# Substitutions in a minibinder against an immunity protein 63 domain

The target is an immunity protein 63 domain-containing protein from Bacillota.

Target sequence: MNRHIIYKEIESIAKNHNIRFDEQYLRCGRGLDCGELCVDYSVLEGYILFSYDRASRTYYYSSKDKEEFLYIVFERLCIHNGFEYELKNRKSLNIFSYELNDDTRKVAFEYSLKQLREISVGWMERTFSEYERLLNIRRTNKNVYFDKQEMIFKSK

Starting binder sequence: MSKERIKRIEDRVEAKVRSLFYGKGSNAKIDVKYNEKHDAFVVKMEDYEPLVIPAKWVFYLIN

This is the structural model for those sequences.
Amino acid sequence: MNRHIIYKEIESIAKNHNIRFDEQYLRCGRGLDCGELCVDYSVLEGYILFSYDRASRTYYYSSKDKEEFLYIVFERLCIHNGFEYELKNRKSLNIFSYELNDDTRKVAFEYSLKQLREISVGWMERTFSEYERLLNIRRTNKNVYFDKQEMIFKSK
Amino acid sequence: MSKERIKRIEDRVEAKVRSLFYGKGSNAKIDVKYNEKHDAFVVKMEDYEPLVIPAKWVFYLIN
């Protein structure tokens, strides 16, 4: 019962903000144990996001704070949608290059942050620094930053 | 990664690519193979250019 309430709220938020919601990616309750994310609720743990790969639990997060839970869910949903978008719209790029404009994650992260901002500017602002860090890991000069006006990553 | 885990990831990538490019339930031929040298999944499709998905971030797509 309570998992259905939070699941419907997630679906409603996605619909209201034109965010693609794939029920095979995010399920209500335990599914096929093939890596998909699943939403649940319990009185003891609160709102739950988890996944199994066969008998092994490959992800677990819980929070009694609904706002924090929704942030985690939508960050996961938007980044997943971003990688789907990049994959479908990929140009012929040298994907093993360390150049920013060749890094396929740039497009995916930008797409995700635009979707997150549509829901909450604060959620986008909580998130972009981690994507900056990830884009800088393999770079000598660590010069990648997020331009919040253009909503793109740039090199200094 | 074990061969069994690689195969499971290949199958999930195939399912995702089928959904994105063809639609669920399509019988289009899609081949997904892990390339150890590049640590990446190579996807071959009949009607689209081949894709390369690095193992480092494949889970953003399938998990």

All structures and binding outcomes here are computational predictions, and none has been measured.

## R12F

Problem: Can I order R12F without worrying about losing binding?

Solution: No, binding is predicted to drop sharply. In the binder's first helix, R12 packs against target C34 and hydrogen-bonds to its backbone. Phenylalanine cannot donate that bond and finds no stable contact of its own, which probably explains the loss.

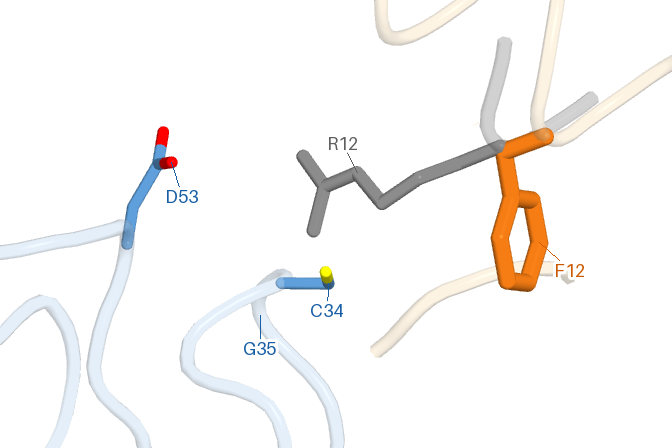
R12F is shown near target C34, G35 and D53, with the old side chain gray, the new one orange and target residues blue. Dashes in these pictures mark polar contacts in a single prediction; only those that persist from model to model count as bonds in the text.

## R8V

Problem: Does R8V reduce how well the binder holds onto the target?

Solution: Yes, the predicted hold is greatly reduced. Binder R8, also in the first helix, lies against target D53 and R54 and forms a salt bridge with D53. The valine design has no reliable placement on the target. Losing arginine's reach and charge likely outweighs any relief from repulsion by R54.

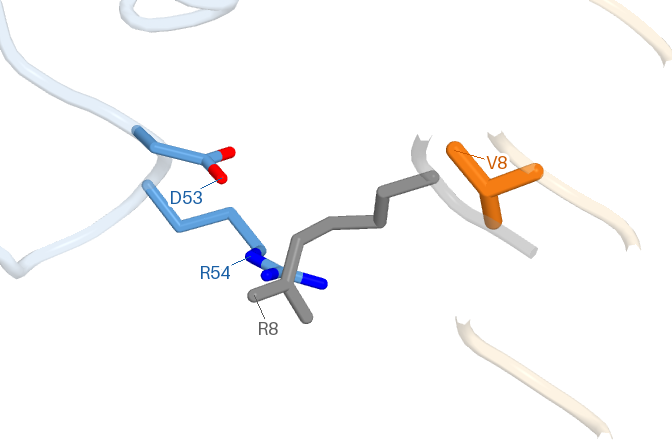
R8V is shown with target D53 and R54.

## V52K

Problem: Suppose V52K were present. Would this become a poorer binder?

Solution: No, it is predicted to be about as good as before. In the binder's third strand, V52 packs against target I95 and F96, while its backbone hydrogen-bonds to target R90. Lysine loses F96 but keeps the other contacts, which appear sufficient. With no gain, the parent sequence keeps valine.

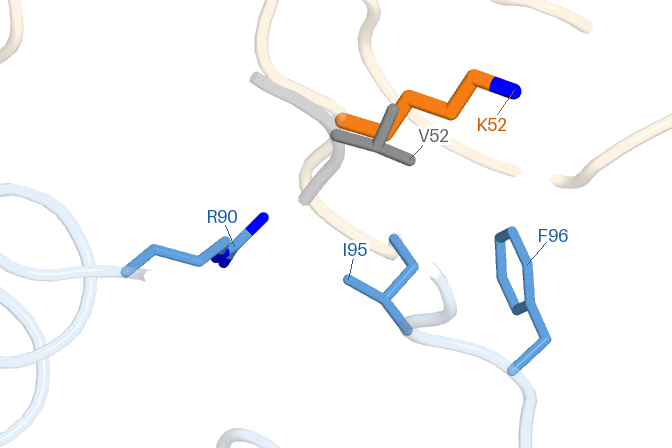
V52K is shown with target R90, I95 and F96.

## Y60N

Problem: True or false: with Y60N, the binder no longer binds as well as the parent sequence.

Solution: True, it is predicted to bind far less well. Y60, in the binder's second helix, rests against I79 and F83 on a target helix. The asparagine design cannot be placed with confidence. A small polar amide is probably a poor cover for this hydrophobic patch.

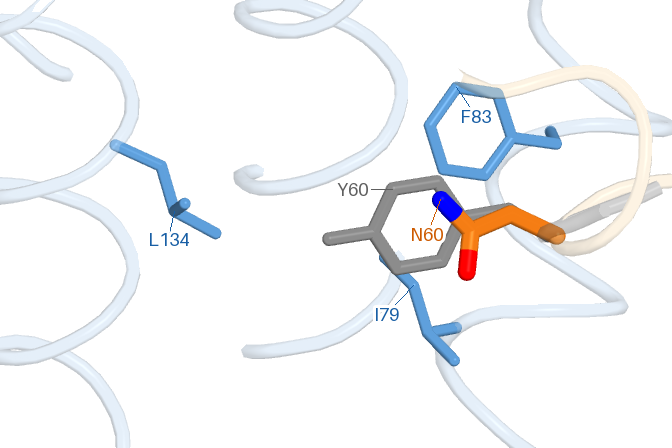
Y60N is shown with target I79, F83 and L134.

## L20V

Problem: Is binding preserved in the L20V design?

Solution: No, predicted binding is much reduced. L20, in the binder's first helix, packs against target E84 and K88 and makes a backbone hydrogen bond to K88. With valine, the binding arrangement becomes uncertain. Although still hydrophobic, valine is shorter and branches near the backbone, so it may suit both the contact and the helix less well.

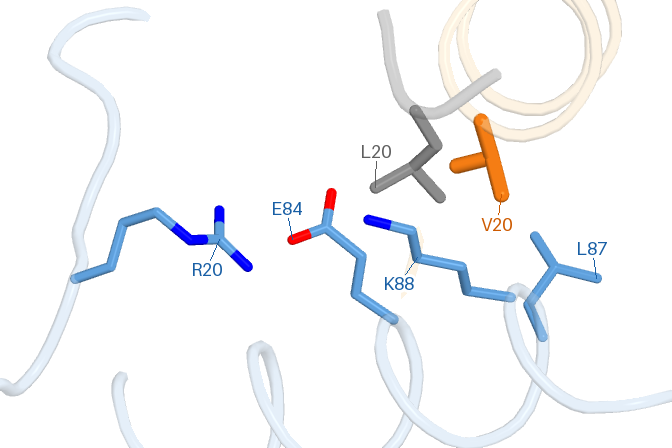
Binder L20V is shown with target R20, E84, L87 and K88.

## K24D

Problem: Can I order K24D without putting binding at risk?

Solution: Yes, binding is expected to hold steady. K24 sits in a binder loop and touches target Q24, and aspartate replaces that packing with a hydrogen bond. Glutamine is neutral and can partner either side chain, which may be why reversing the charge matters little. The parent sequence keeps lysine.

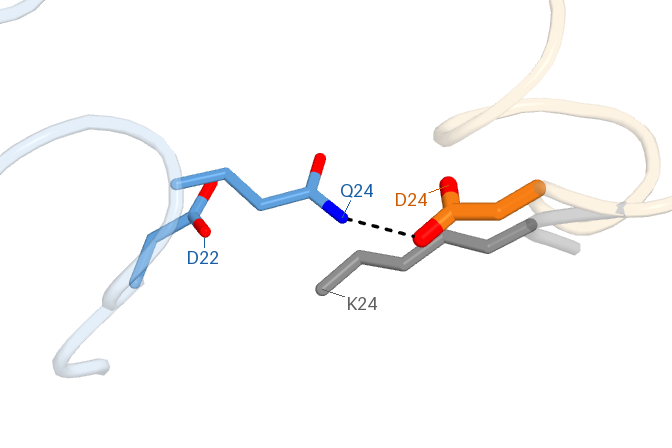
Binder K24D is shown with target D22 and Q24.

## V52A

Problem: If I may ask, does V52A loosen the binder's hold?

Solution: No, the predicted hold is essentially unaffected. Like lysine, alanine keeps the backbone bond to target R90 and the contact with I95 while giving up F96. Elsewhere, binder E4 gains a salt bridge with target R54. Side-chain size seems to matter little at this strand position, and the substitution is not carried forward.

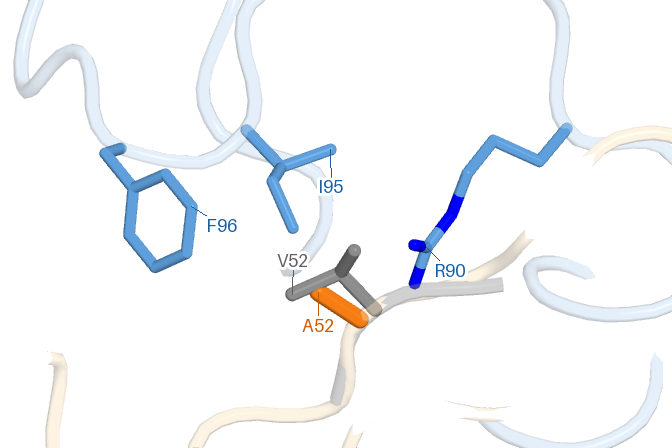
V52A is shown with target R90, I95 and F96.

## L20P

Problem: Suppose L20P were present. Would binding be poorer?

Solution: Yes, it is predicted to be far poorer. No dependable bound structure emerges to replace leucine's contacts with target E84 and K88. Proline lacks leucine's reach and the backbone NH that a helix uses for hydrogen bonding. Together with valine, it suggests that this position needs a longer side chain that suits a helix.

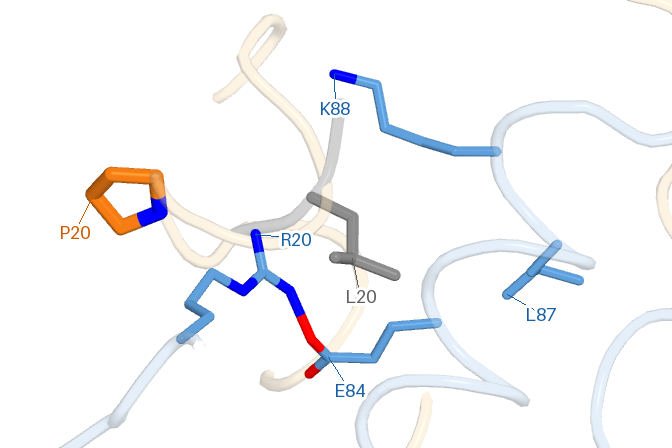
Binder L20P is laid onto the parent sequence's pose, with target R20, E84, L87 and K88.

## W57D

Problem: True or false: with W57D, the binder falls behind the parent sequence.

Solution: False, it is predicted to bind better. W57, in the binder's second helix, packs against target F83 and R105. Aspartate still touches F83, gives up R105 and hydrogen-bonds to target T104. Binder K56 also no longer sits close to the like-charged target R138. An acid plausibly suits this arginine-rich area better than a bulky ring. W57D joins the parent sequence.

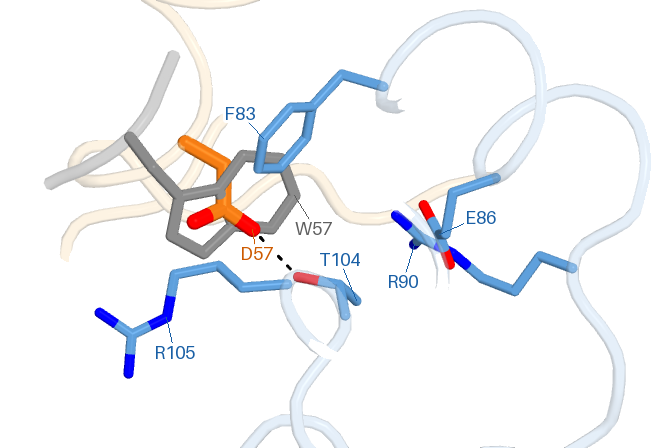
W57D is shown with target F83, E86, R90, T104 and R105.

## P54D

Problem: Is binding preserved when P54D is added?

Solution: Preserved and improved, according to the prediction. P54, in the binder's third strand, packs against target I95. Aspartate trades that contact for a salt bridge with target R138, which now pairs with binder D57 too. Farther away, binder R12 gains contact with target G35. The two acids around one arginine are the likely source of the gain, and the parent sequence now carries P54D/W57D.

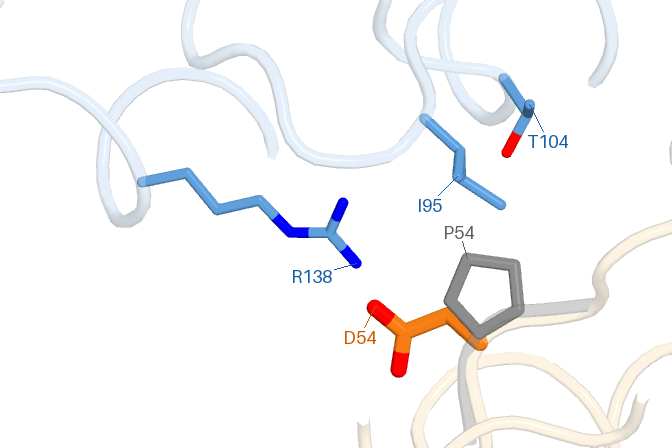
P54D is shown with target I95, T104 and R138.

## N63W

Problem: Can I order N63W and count on keeping binding?

Solution: Yes, predicted binding stays about level. N63, the binder's last residue, only grazes target Y25, G35, L37, S51 and R76. Tryptophan settles against Y25, E36, L37 and R76, but binder K56 again approaches target R138 and binder R12 loses target G35. These shifts may cancel out, or packing at a chain end may add little. The parent sequence keeps asparagine.

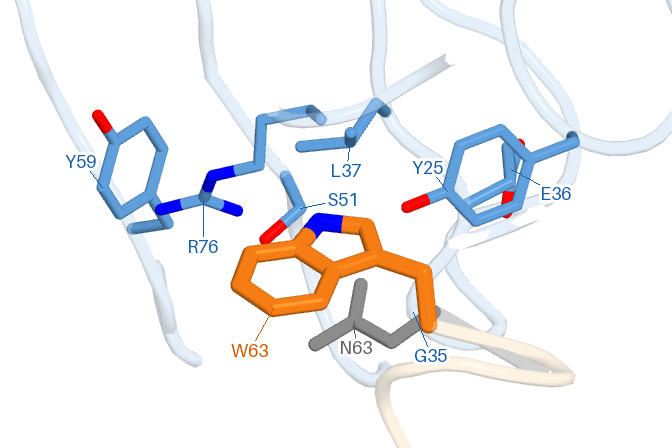
N63W is shown with target Y25, G35, E36, L37 and R76.

## K16R

Problem: Does K16R weaken the binder's hold on the target?

Solution: Yes, the predicted hold is reduced. K16, in the binder's first helix, hydrogen-bonds to target H80 and both packs against and forms a salt bridge with target E84. Arginine bridges to target D22 and E84 but loses the packing and the H80 bond. Elsewhere, the backbone of binder Y60 bonds to H80, and binder R12 loses target G35. Lysine's compact tip may fit better, even though arginine adds a salt bridge.

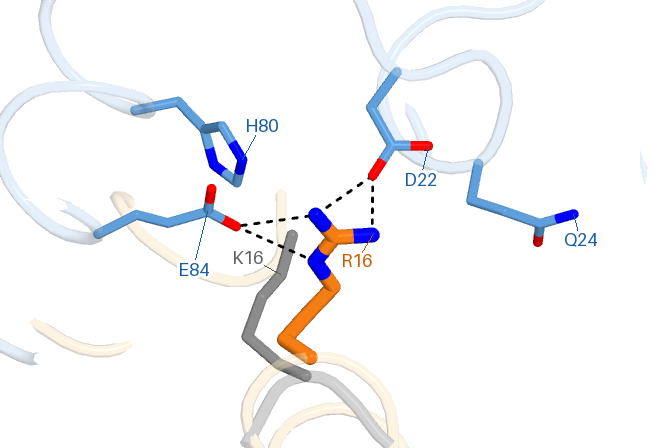
K16R is shown with target D22, Q24, H80 and E84.

## Y60T

Problem: Suppose Y60T were present. Would this make a poorer binder?

Solution: Yes, a much poorer one is predicted. As with asparagine, the design has no trustworthy position on the target. Threonine offers a methyl group, but that is probably too little to replace the tyrosine ring against target I79 and F83.

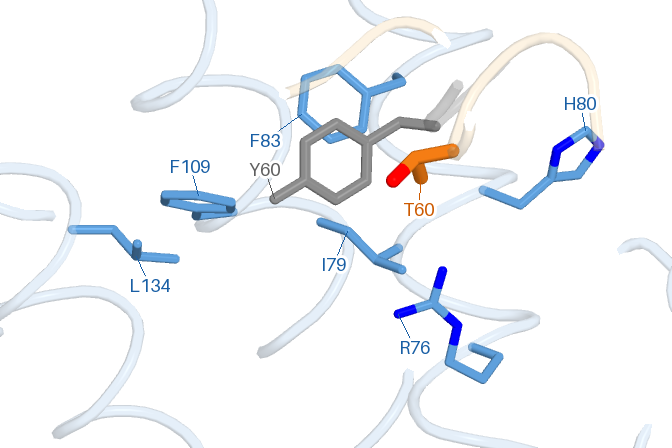
Y60T is shown with target R76, I79, H80, F83, F109 and L134.

## F21Y

Problem: True or false: with F21Y, the binder binds less well than the parent sequence.

Solution: True, and the predicted loss is large. F21, in the binder's first helix, packs against target K88. Tyrosine loses that packing and instead hydrogen-bonds to the backbone of target L87. The added hydroxyl may push the ring out of a snug fit, at a cost the new bond cannot repay.

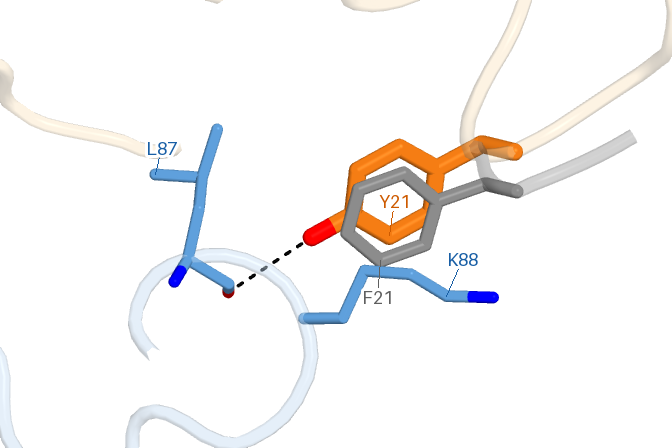
F21Y is shown with target L87 and K88.

## Y60R

Problem: Is binding preserved in the Y60R design?

Solution: No, it is predicted to fall steeply. Arginine still reaches target F83 but loses tyrosine's contact with I79, and it brings a charge to a hydrophobic patch. Taken with asparagine and threonine, this suggests that the site needs a broad aromatic face and that length alone is insufficient.

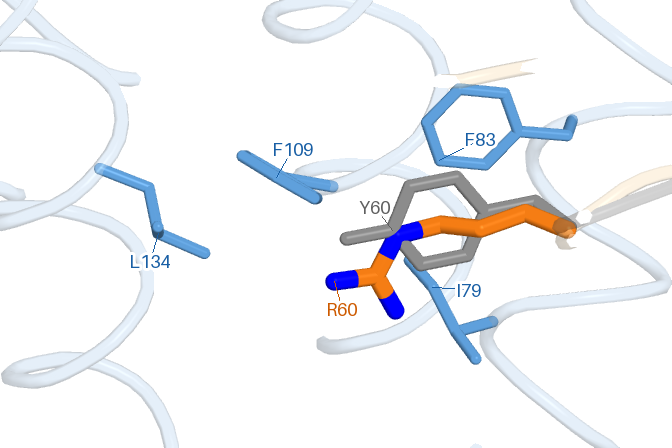
Y60R is shown with target I79, F83, F109 and L134.

## V52P

Problem: Can I order V52P without worrying about weaker binding?

Solution: Yes, binding is predicted to improve. In the current parent sequence, V52 bonds through its backbone to target R90 and packs only against I95. Proline keeps both contacts and recovers F96. Binder L51 also gains target R90 and binder N63 gains target Y25, although binder K56 nears target R138 and binder R12 loses target G35. Proline's ring may hold the strand in a favorable shape, which lysine and alanine cannot enforce. V52P joins the parent sequence.

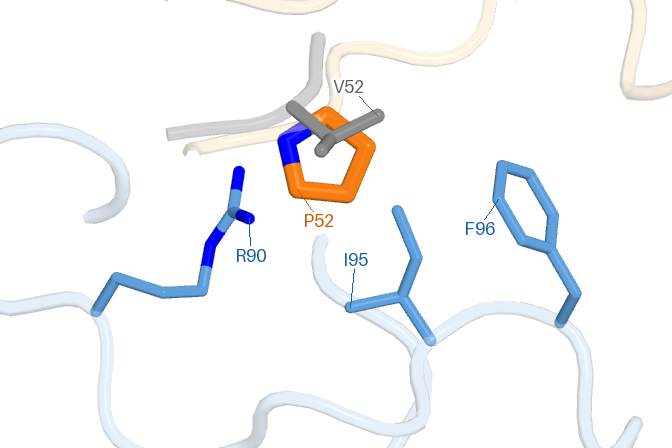
V52P is shown with target R90, I95 and F96.

## F21V

Problem: Does F21V reduce the binder's grip on the target?

Solution: Yes, the predicted grip is far weaker. In this parent sequence, F21 lies against both target L87 and K88, whereas the valine design yields no convincing bound arrangement. Valine is probably too small to fill the space. Since tyrosine also fares badly, the site appears to select for phenylalanine's size and nonpolar edge.

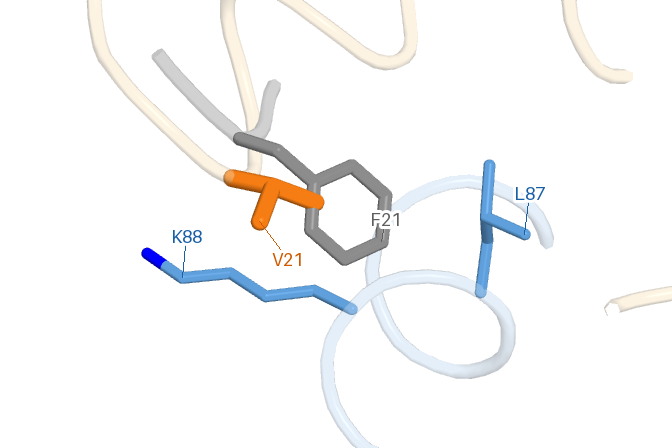
F21V is shown with target L87 and K88.

## What this target wants from a binder

The best design carries V52P/P54D/W57D and is predicted to bind far better than the starting sequence, with a confidently modelled interface.

Final binder sequence: MSKERIKRIEDRVEAKVRSLFYGKGSNAKIDVKYNEKHDAFVVKMEDYEPLPIDAKDVFYLIN

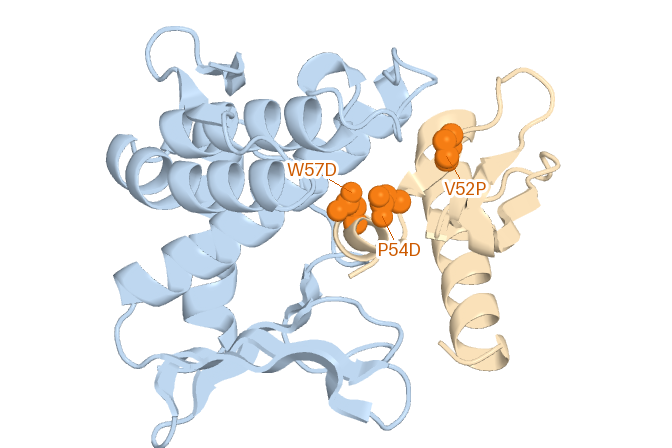
The whole final complex is shown with the target pale blue, the binder pale orange and the side chains of V52P/P54D/W57D as orange spheres.

The predictions favor hydrophobic packing along the target helix that runs through I79 to K88. Binder Y60 covers I79 and F83, F21 meets L87 and K88, and L20 rests on E84. Binder L51, I53 and L61 also line this helix, though they are untested.

Around that core, the predictions favor well-placed polar partners. Binder R8 pairs with target D53, R12 with the backbone of target C34, and K16 with target H80 and E84. Aspartates at binder positions 54 and 57 meet target R138. At binder position 52, proline does best against target I95 and F96 while keeping the backbone bond to R90. Binder positions 24 and 63 tolerate the substitutions tried, without benefit.

The predictions argue against small or charged replacements for binder Y60, shorter side chains at L20 or F21, and hydrophobic replacements for R8 or R12. Even the conservative K16R and F21Y lower predicted binding, so an extra salt bridge or hydrogen bond is not worth having if it displaces a good fit.